# Shaping an Antibody Against a DUF3052 Protein

The target is a DUF3052 domain-containing protein from a Vulcanimicrobiota bacterium.

Target sequence, possibly a single domain: MKRGFRVAVIGGPRDFRRVLGALPSSARLTSRLTTAMAMIIAFAPRASALERSFARWKRALAMNGSLWICWPKRTSANASDIDENAVRRCALAHGLVDVKVCAIDATWSGLKCVYRLADRT

Starting Fv, with heavy (HC) and light (LC) chains each numbered sequentially: VH: EVKLVESGGGLVKLGGSLKLSCAASGFTFSNYYMSWVRQTPEKRLELVAAIGFILGSKYYPDTVKGLFTISRDNAKNTLYLQMSRLKSEDTALYYCTREASLDSPENGLLYWGQGTSVTVSS VL: DIVLTQSTSSLSASLGDRVTITCRASQDIDNELSWYQQRPDGTVKLLIYYASNLYSGVPSRFSGSGSGTDYSLTITNLEQEDIATYFCQQDYDYYPITFGGGTKLEIK

The two are predicted to dock like this:
Amino acid sequence: MKRGFRVAVIGGPRDFRRVLGALPSSARLTSRLTTAMAMIIAFAPRASALERSFARWKRALAMNGSLWICWPKRTSANASDIDENAVRRCALAHGLVDVKVCAIDATWSGLKCVYRLADRT
Amino acid sequence: EVKLVESGGGLVKLGGSLKLSCAASGFTFSNYYMSWVRQTPEKRLELVAAIGFILGSKYYPDTVKGLFTISRDNAKNTLYLQMSRLKSEDTALYYCTREASLDSPENGLLYWGQGTSVTVSS
Amino acid sequence: DIVLTQSTSSLSASLGDRVTITCRASQDIDNELSWYQQRPDGTVKLLIYYASNLYSGVPSRFSGSGSGTDYSLTITNLEQEDIATYFCQQDYDYYPITFGGGTKLEIK
């Protein structure tokens, strides 16, 4: 489908659109997972939420899409039992690879996950 | 054949403790999300603990948080539920359950044991 | 938490009948709903996952349907072995798993 760049945002702060900054004019933002999503941005407040939901997020992702997993920074008021290593381990166990880590904002960190090139058919 | 066999149930006094076990066979135990589901005398089903296999993350509903502890021993293919400060409302049949594999198209609690009965008496 | 309501707690039907058991969710759960059969001996089996997908080995006379908040399990050509209690269960997003209250099916 080429009419728009489909982006799902799952969980996350109420003002997240402002945190994202400018999206391409072709982007379609939704809070609902469909199929072949170009980008999924999923907020995992706890390790149990991450581990429980990861397969569902991967299943909705396009083969050339990106899955961003966001978790609370260690220094934030929302800090929990999830960290970058937990997110990376979960991604690798599901057959994705991490390609980028960054701060999303003052509260959240993010890890970008994609299908391995060899697995893209 | 997937097999889940619960044990360790019985009669226990209010405020007491009990440890349930679930012996698993017929699958690679360390690759699966495992849970304890109880059925109350009123026949209601409740998830009371779950444990992952990638992170070992644990989930408890508020009703048992701080009172129940789920654990697994992958070398022994055994799931555990440690229950503490037991109340009359913890009287139930306790099932061990296994979820689908990571890449399975299926979802849900695919396999259930026969259950082990816990009765909390005053 | 997401509440699942099975409005009918008990249902009687005849062999060969068609019955429908309903489950209503307190919010949209995007077809993340499963159906289980609990036989009188306590044995529990998965019947349907993702609202409408028949689990391997389950007879084709079982089917699931619905979307959003409203879901149904339909059993056709009822057989004696279908005497059981039927539970719906949701696993939507990162909400905790919850179950419906159950519907006990008896055959006259």

All structures and binding effects here are computed and would need experiments to confirm.

## CDR-H2 and the target's helices

Problem 1: HC Leu55 packs against target Ala47, Glu51, Ala86 and Arg89, and its backbone hydrogen-bonds to Glu51. Does HC p.Leu55Lys make the association less stable?

Solution: Yes, the predicted association is far less stable, with no reliable pose. Lysine probably fits poorly where leucine nestles between helices, and it brings positive charge near target Arg89. The starting design remains the baseline.

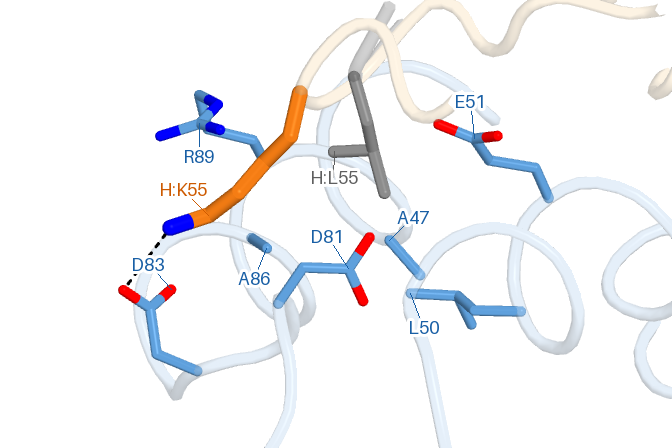
HC p.Leu55Lys near target Ala47, Glu51, Ala86 and Arg89, with the old side chain gray, the new one orange and target residues blue. Dashes in these pictures mark polar contacts in a single prediction; the text follows the consensus of the predictions, so the two can differ.

Problem 2: HC Ser57 lies against target Ala47 and Ser48 and hydrogen-bonds to Glu51 through both backbone and side chain. Is binding lost with HC p.Ser57Phe?

Solution: Yes, predicted binding declines sharply, and no dependable pose emerges. Phenylalanine lacks serine's hydroxyl and is likely too bulky here.

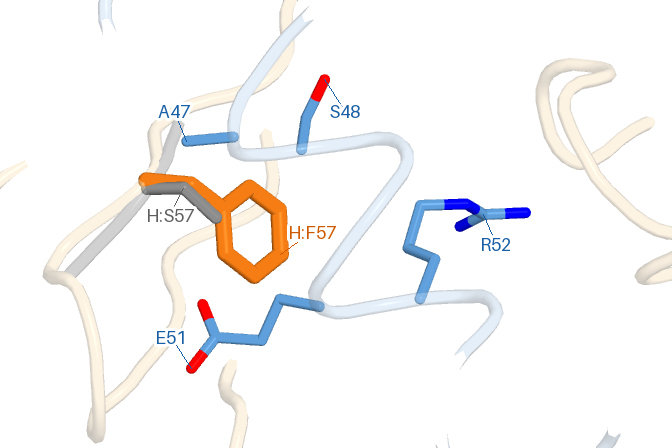
HC p.Ser57Phe with target Ala47, Ser48, Glu51 and Arg52.

Problem 3: Next comes HC p.Ser57Asp + HC p.Tyr59Gln + HC p.Asp103Pro + LC p.Tyr92Trp. Ser57 bonds to target Glu51, Tyr59 grazes target Ser48, Asp103 has no consistent partner, and Tyr92 brushes target Arg56. Good idea or bad idea for binding?

Solution: Bad idea, by the prediction: binding plummets and the pose is uncertain. Aspartate could repel target Glu51, but four simultaneous changes leave the cause open.

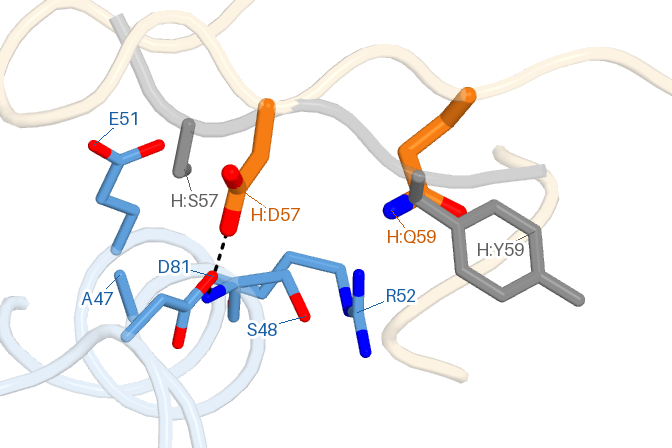
HC p.Ser57Asp + HC p.Tyr59Gln with target Ala47, Ser48, Glu51 and Arg52.

Problem 4: HC Ile54 packs on target Arg89, Cys90 and Ala93 and, like HC Ser57, bonds to Glu51. HC Glu99 and LC Asp30 form salt bridges with target Arg52 and Arg32, respectively. Does HC p.Ile54Leu + HC p.Ser57Phe + HC p.Glu99Asp + LC p.Asp30Gly destabilize the complex?

Solution: Yes, modelled stability falls steeply, without a trustworthy pose. HC p.Ser57Phe does that alone, so we learn little about its companions.

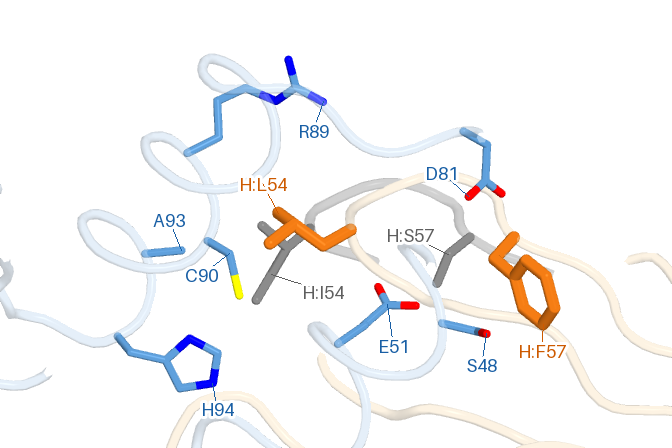
HC p.Ile54Leu + HC p.Ser57Phe with target Ser48, Glu51, Arg89, Cys90 and Ala93.

Problem 5: HC Gly52 skims target Glu51. LC Tyr50 packs on and hydrogen-bonds to target Arg59, LC Tyr92 brushes Arg56, and LC Tyr94 rests on Gly11 and Ala49. Is binding lost with HC p.Gly52Asp + LC p.Tyr50Ile + LC p.Tyr92Arg + LC p.Tyr94Phe?

Solution: Yes, computed binding declines heavily, and the antibody cannot be placed with confidence. Like charges near target Glu51 and Arg56 are plausible culprits, as is removing the hydrogen bond to Arg59, but none is tested separately.

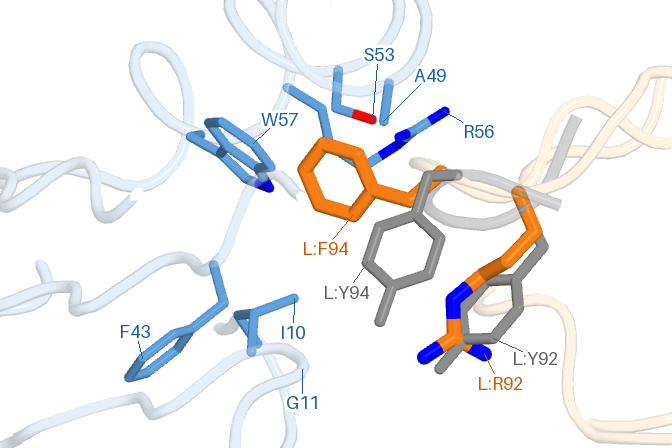
LC p.Tyr94Phe + LC p.Tyr92Arg, laid onto the baseline pose, with target Gly11, Phe43, Ala49 and Arg56.

Problem 6: Back to HC Leu55, tucked among target Ala47, Glu51, Ala86 and Arg89. Is HC p.Leu55Tyr a good idea or a bad one?

Solution: A bad one in the model; binding drops a long way, with no convincing pose. Since both lysine and tyrosine fare poorly, the site seems to prefer something compact and nonpolar.

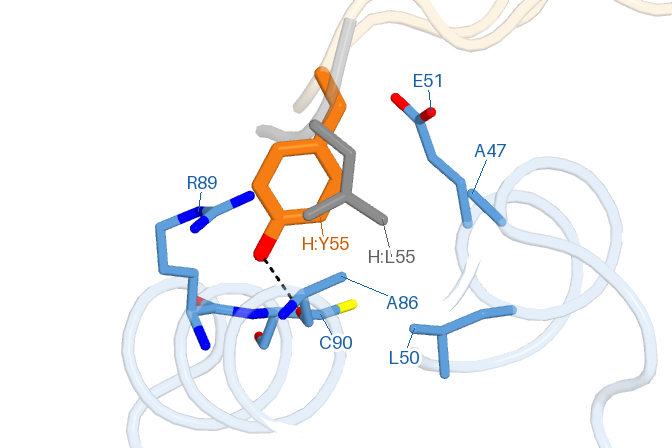
HC p.Leu55Tyr with target Ala47, Leu50, Glu51, Ala86 and Arg89.

Problem 7: HC Lys58 only just reaches target Ser48. Does HC p.Lys58Thr make the association less stable?

Solution: No, predicted stability is about the same, and the baseline stands. Threonine keeps the faint contact, while HC Ile54 adds a backbone hydrogen bond to target Arg89. The lysine side chain apparently contributes little.

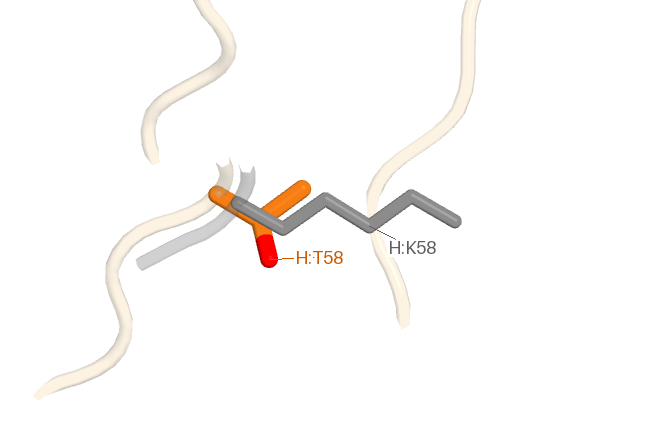
HC p.Lys58Thr, with no target residue near enough to draw.

Problem 8: HC Ile54 sits against target Arg89, Cys90 and Ala93, its backbone bonded to Glu51. Is binding lost with HC p.Ile54His?

Solution: Yes, expected binding falls drastically, and no pose is credible. A flat, polar ring is probably a poor substitute for a branched hydrocarbon on this helical patch.

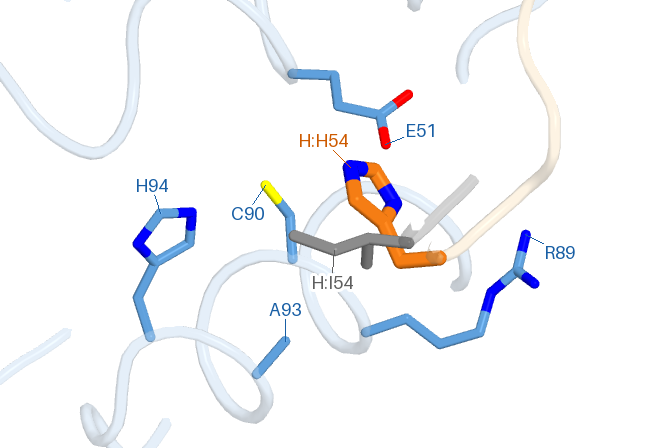
HC p.Ile54His, laid onto the baseline pose, with target Glu51, Arg89, Cys90 and Ala93.

Problem 9: HC Gly56 makes only glancing contact with target Glu51. So, HC p.Gly56Ala: good idea or bad idea?

Solution: Neither, really. Predicted binding holds steady, and glycine stays. Alanine touches target Glu51 just as lightly, suggesting there is room for a side chain but little for a methyl group to grip.

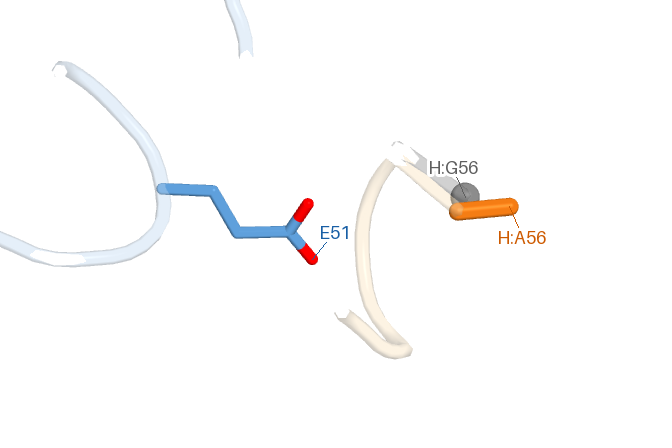
HC p.Gly56Ala beside target Glu51.

Problem 10: HC Phe53 hydrogen-bonds to target Glu51 through its backbone. Does HC p.Phe53Lys weaken the association?

Solution: No, computed stability is about the same, so the baseline is unchanged. The backbone bond survives, which may explain why the ring is dispensable. Elsewhere, contacts trade off: HC Pro105 gains packing on target Arg59, for example, while HC Glu99 loses its salt bridge to Arg52.

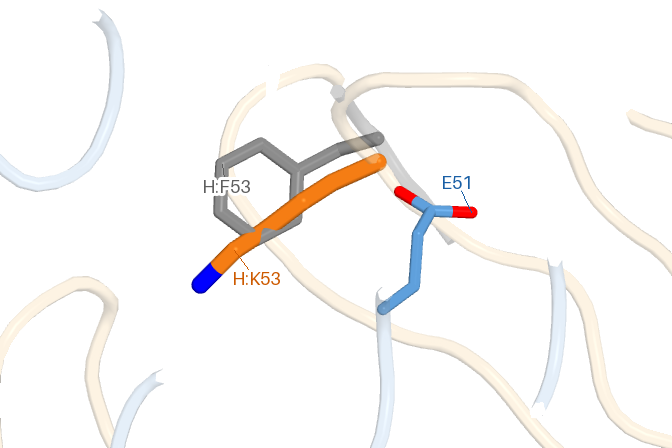
HC p.Phe53Lys beside target Glu51.

## Around target Arg52

Problem 11: LC Asp91 forms a salt bridge with target Arg52. Is binding lost with LC p.Asp91Met?

Solution: No, it's preserved in the model, though the change is not kept. Methionine merely brushes target Arg52 and Arg56. Its neighbours may compensate: among other shifts, LC Tyr94 now packs on Arg52 and LC Tyr95 hydrogen-bonds to the backbone of target Ser48.

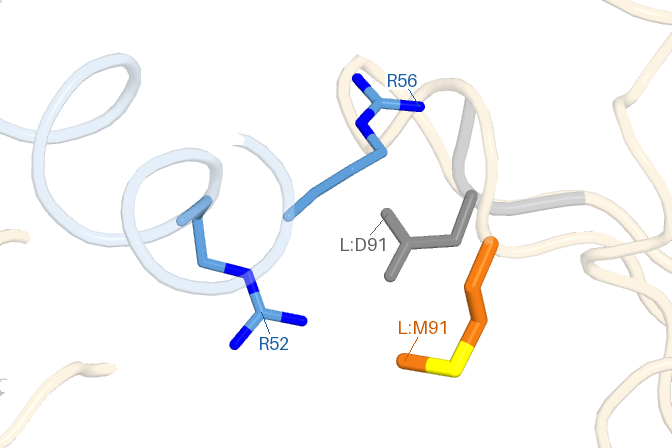
LC p.Asp91Met with target Arg52 and Arg56.

Problem 12: HC Tyr33, in CDR-H1, packs against target Arg52. Is HC p.Tyr33Leu a good idea or a bad one?

Solution: A good one: predicted affinity rises, making this the new baseline. Leucine still packs on target Arg52. New backbone hydrogen bonds link HC Ile54, Gly56 and Ser104 to target Arg89, Glu51 and Arg59, respectively, while the HC Leu55 contact with target Ala47 and the LC Asp93 bond to target Arg56 disappear. The smaller side chain may let nearby loops settle more comfortably.

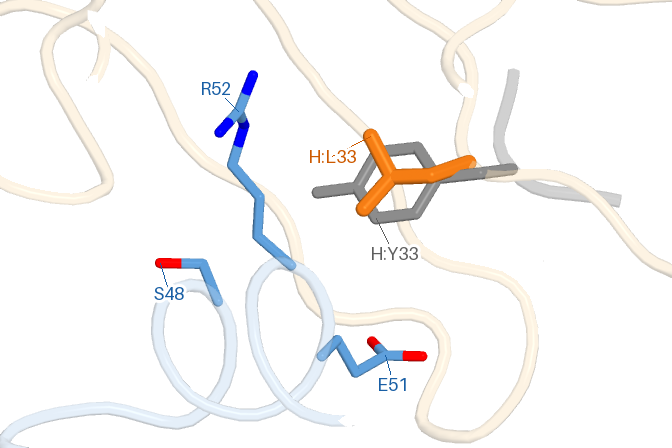
HC p.Tyr33Leu with target Ser48, Glu51 and Arg52.

## The rim and CDR-H3

Problem 13: HC Tyr59 grazes target Ser48. Does HC p.Tyr59Phe make the association less stable?

Solution: No, modelled stability hardly moves, and tyrosine stays. Phenylalanine grazes the same residue, and HC Gly56 loses its bond to target Glu51. The hydroxyl seems unimportant.

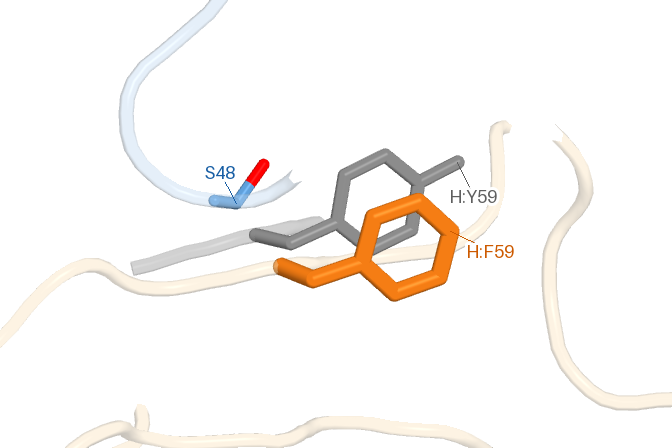
HC p.Tyr59Phe beside target Ser48.

Problem 14: LC Asp30, in CDR-L1, packs against Arg32 in a target loop and forms a salt bridge with it. Is binding lost with LC p.Asp30Asn?

Solution: No, predicted binding improves, and this design becomes the baseline. Asparagine keeps the packing and hydrogen-bonds to the backbone of target Leu33, though HC Gly56 lets go of target Glu51 and LC Ile97 of target Arg52. Unlike a carboxylate, an amide can donate a hydrogen bond, which may be worth more here than the charge.

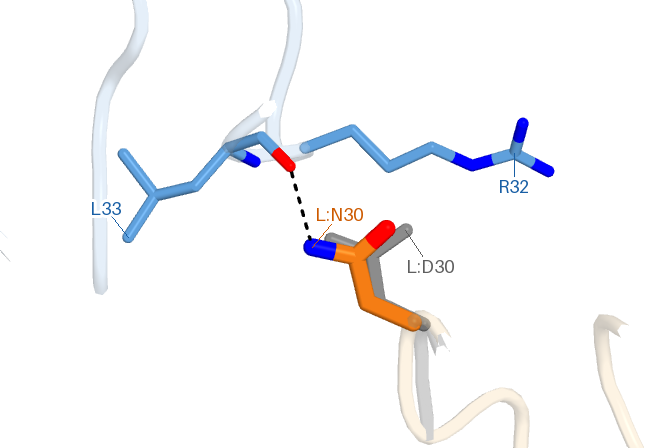
LC p.Asp30Asn with target Arg32 and Leu33, the old binder laid onto the new pose.

Problem 15: HC Phe53 bonds to target Glu51 through its backbone, and HC Gly56 skims that residue. In CDR-H3, Ala100 and Ser101 have no lasting target contacts. How about HC p.Phe53Pro + HC p.Gly56Asn + HC p.Ala100Gln + HC p.Ser101Gly: good idea or bad idea?

Solution: Good idea, as computed affinity rises, and all four changes join the baseline. HC Gln100 hydrogen-bonds to the backbone of target Arg52, and HC Gly101 brushes target Ala55. HC Pro53, lacking a backbone NH, only skims target Glu51, as does HC Asn56. HC Asn107 gains a hydrogen bond to target Arg59, and LC Asp91 a salt bridge to target Arg56. A better-seated CDR-H3 could explain the gain, but no single change can claim it.

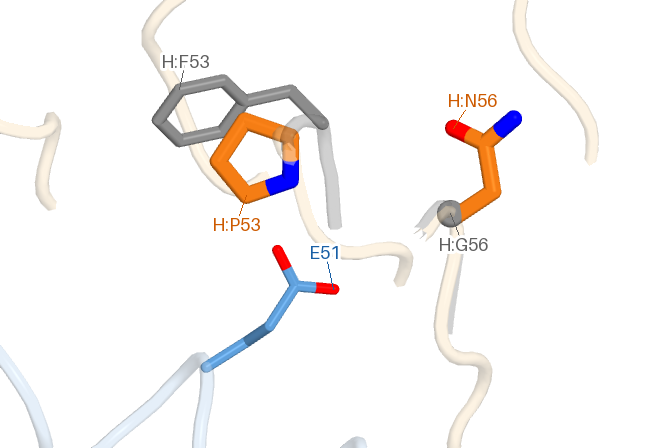
HC p.Phe53Pro + HC p.Gly56Asn beside target Glu51.

Problem 16: HC Lys58 still has only a faint contact with target Ser48. Does HC p.Lys58Arg destabilize the complex?

Solution: No, expected stability is about the same, and lysine stays. Arginine makes the same slight contact. With threonine also neutral, neither charge nor length seems to matter much here.

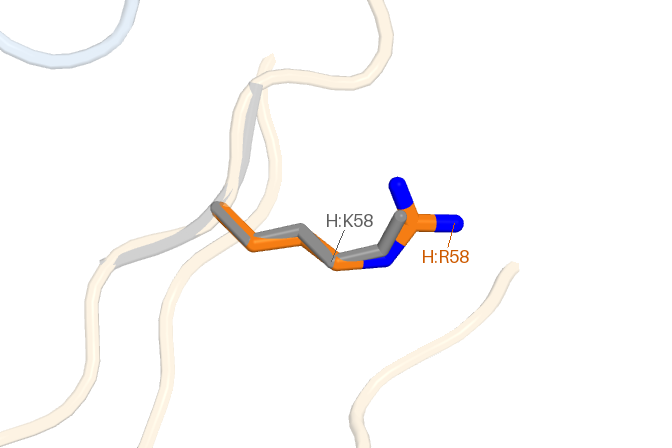
HC p.Lys58Arg, with no target residue within drawing range.

Problem 17: HC Tyr59 lightly touches target Ser48. Is binding lost with HC p.Tyr59Asp?

Solution: No, predicted binding is preserved, and the baseline holds. Aspartate packs on target Ser48, while LC Asp93 loses a backbone bond to target Arg56. Together with the phenylalanine result, this suggests a permissive edge position.

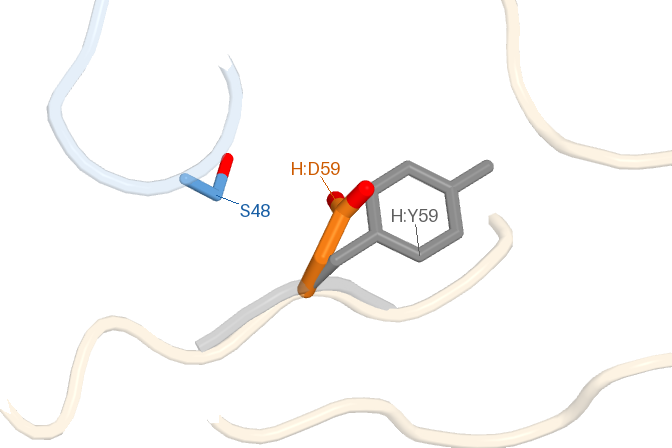
HC p.Tyr59Asp beside target Ser48.

## The whole interface

The best design is the one from Problem 15, predicted to bind far better than the start and with a confidently modelled interface. It carries HC p.Tyr33Leu + HC p.Phe53Pro + HC p.Gly56Asn + HC p.Ala100Gln + HC p.Ser101Gly + LC p.Asp30Asn.

Final sequence: VH: EVKLVESGGGLVKLGGSLKLSCAASGFTFSNYLMSWVRQTPEKRLELVAAIGPILNSKYYPDTVKGLFTISRDNAKNTLYLQMSRLKSEDTALYYCTREQGLDSPENGLLYWGQGTSVTVSS VL: DIVLTQSTSSLSASLGDRVTITCRASQDINNELSWYQQRPDGTVKLLIYYASNLYSGVPSRFSGSGSGTDYSLTITNLEQEDIATYFCQQDYDYYPITFGGGTKLEIK

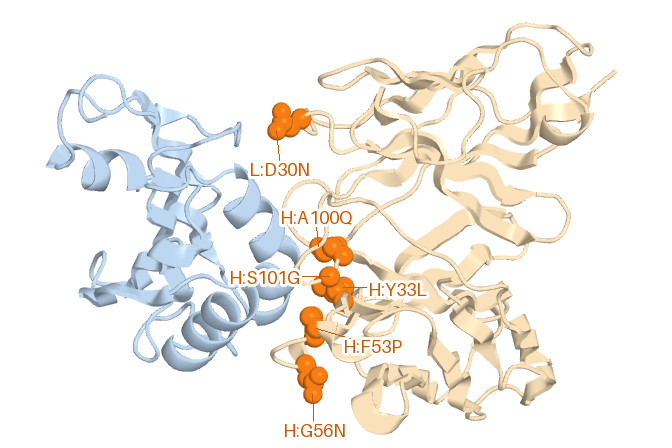
The final complex, with the target pale blue, the binder pale orange and side chains that differ from the start as orange spheres.

What does this target want? The predictions favor a close-fitting CDR-H2 around target Glu51: compact aliphatic side chains at HC Ile54 and Leu55, packing toward target Ala86, Arg89 and Ala93, and a small hydrogen-bond donor at HC Ser57.

They also favor varied partners for the target's arginines. Target Arg52 meets HC Leu33, preferred over tyrosine, along with HC Glu99 and Gln100. Target Arg56 pairs with LC Glu32 and Asp91, and target Arg59 hydrogen-bonds to CDR-H3. Not every salt bridge is needed: LC position 91 tolerates methionine, and position 30 favors asparagine, with LC Asp28 supplying the charge for target Arg32 in the final model.

HC positions 53, 56, 58 and 59 look forgiving. The changes to avoid, by these predictions, are histidine at HC 54, lysine or tyrosine at HC 55, and phenylalanine at HC 57.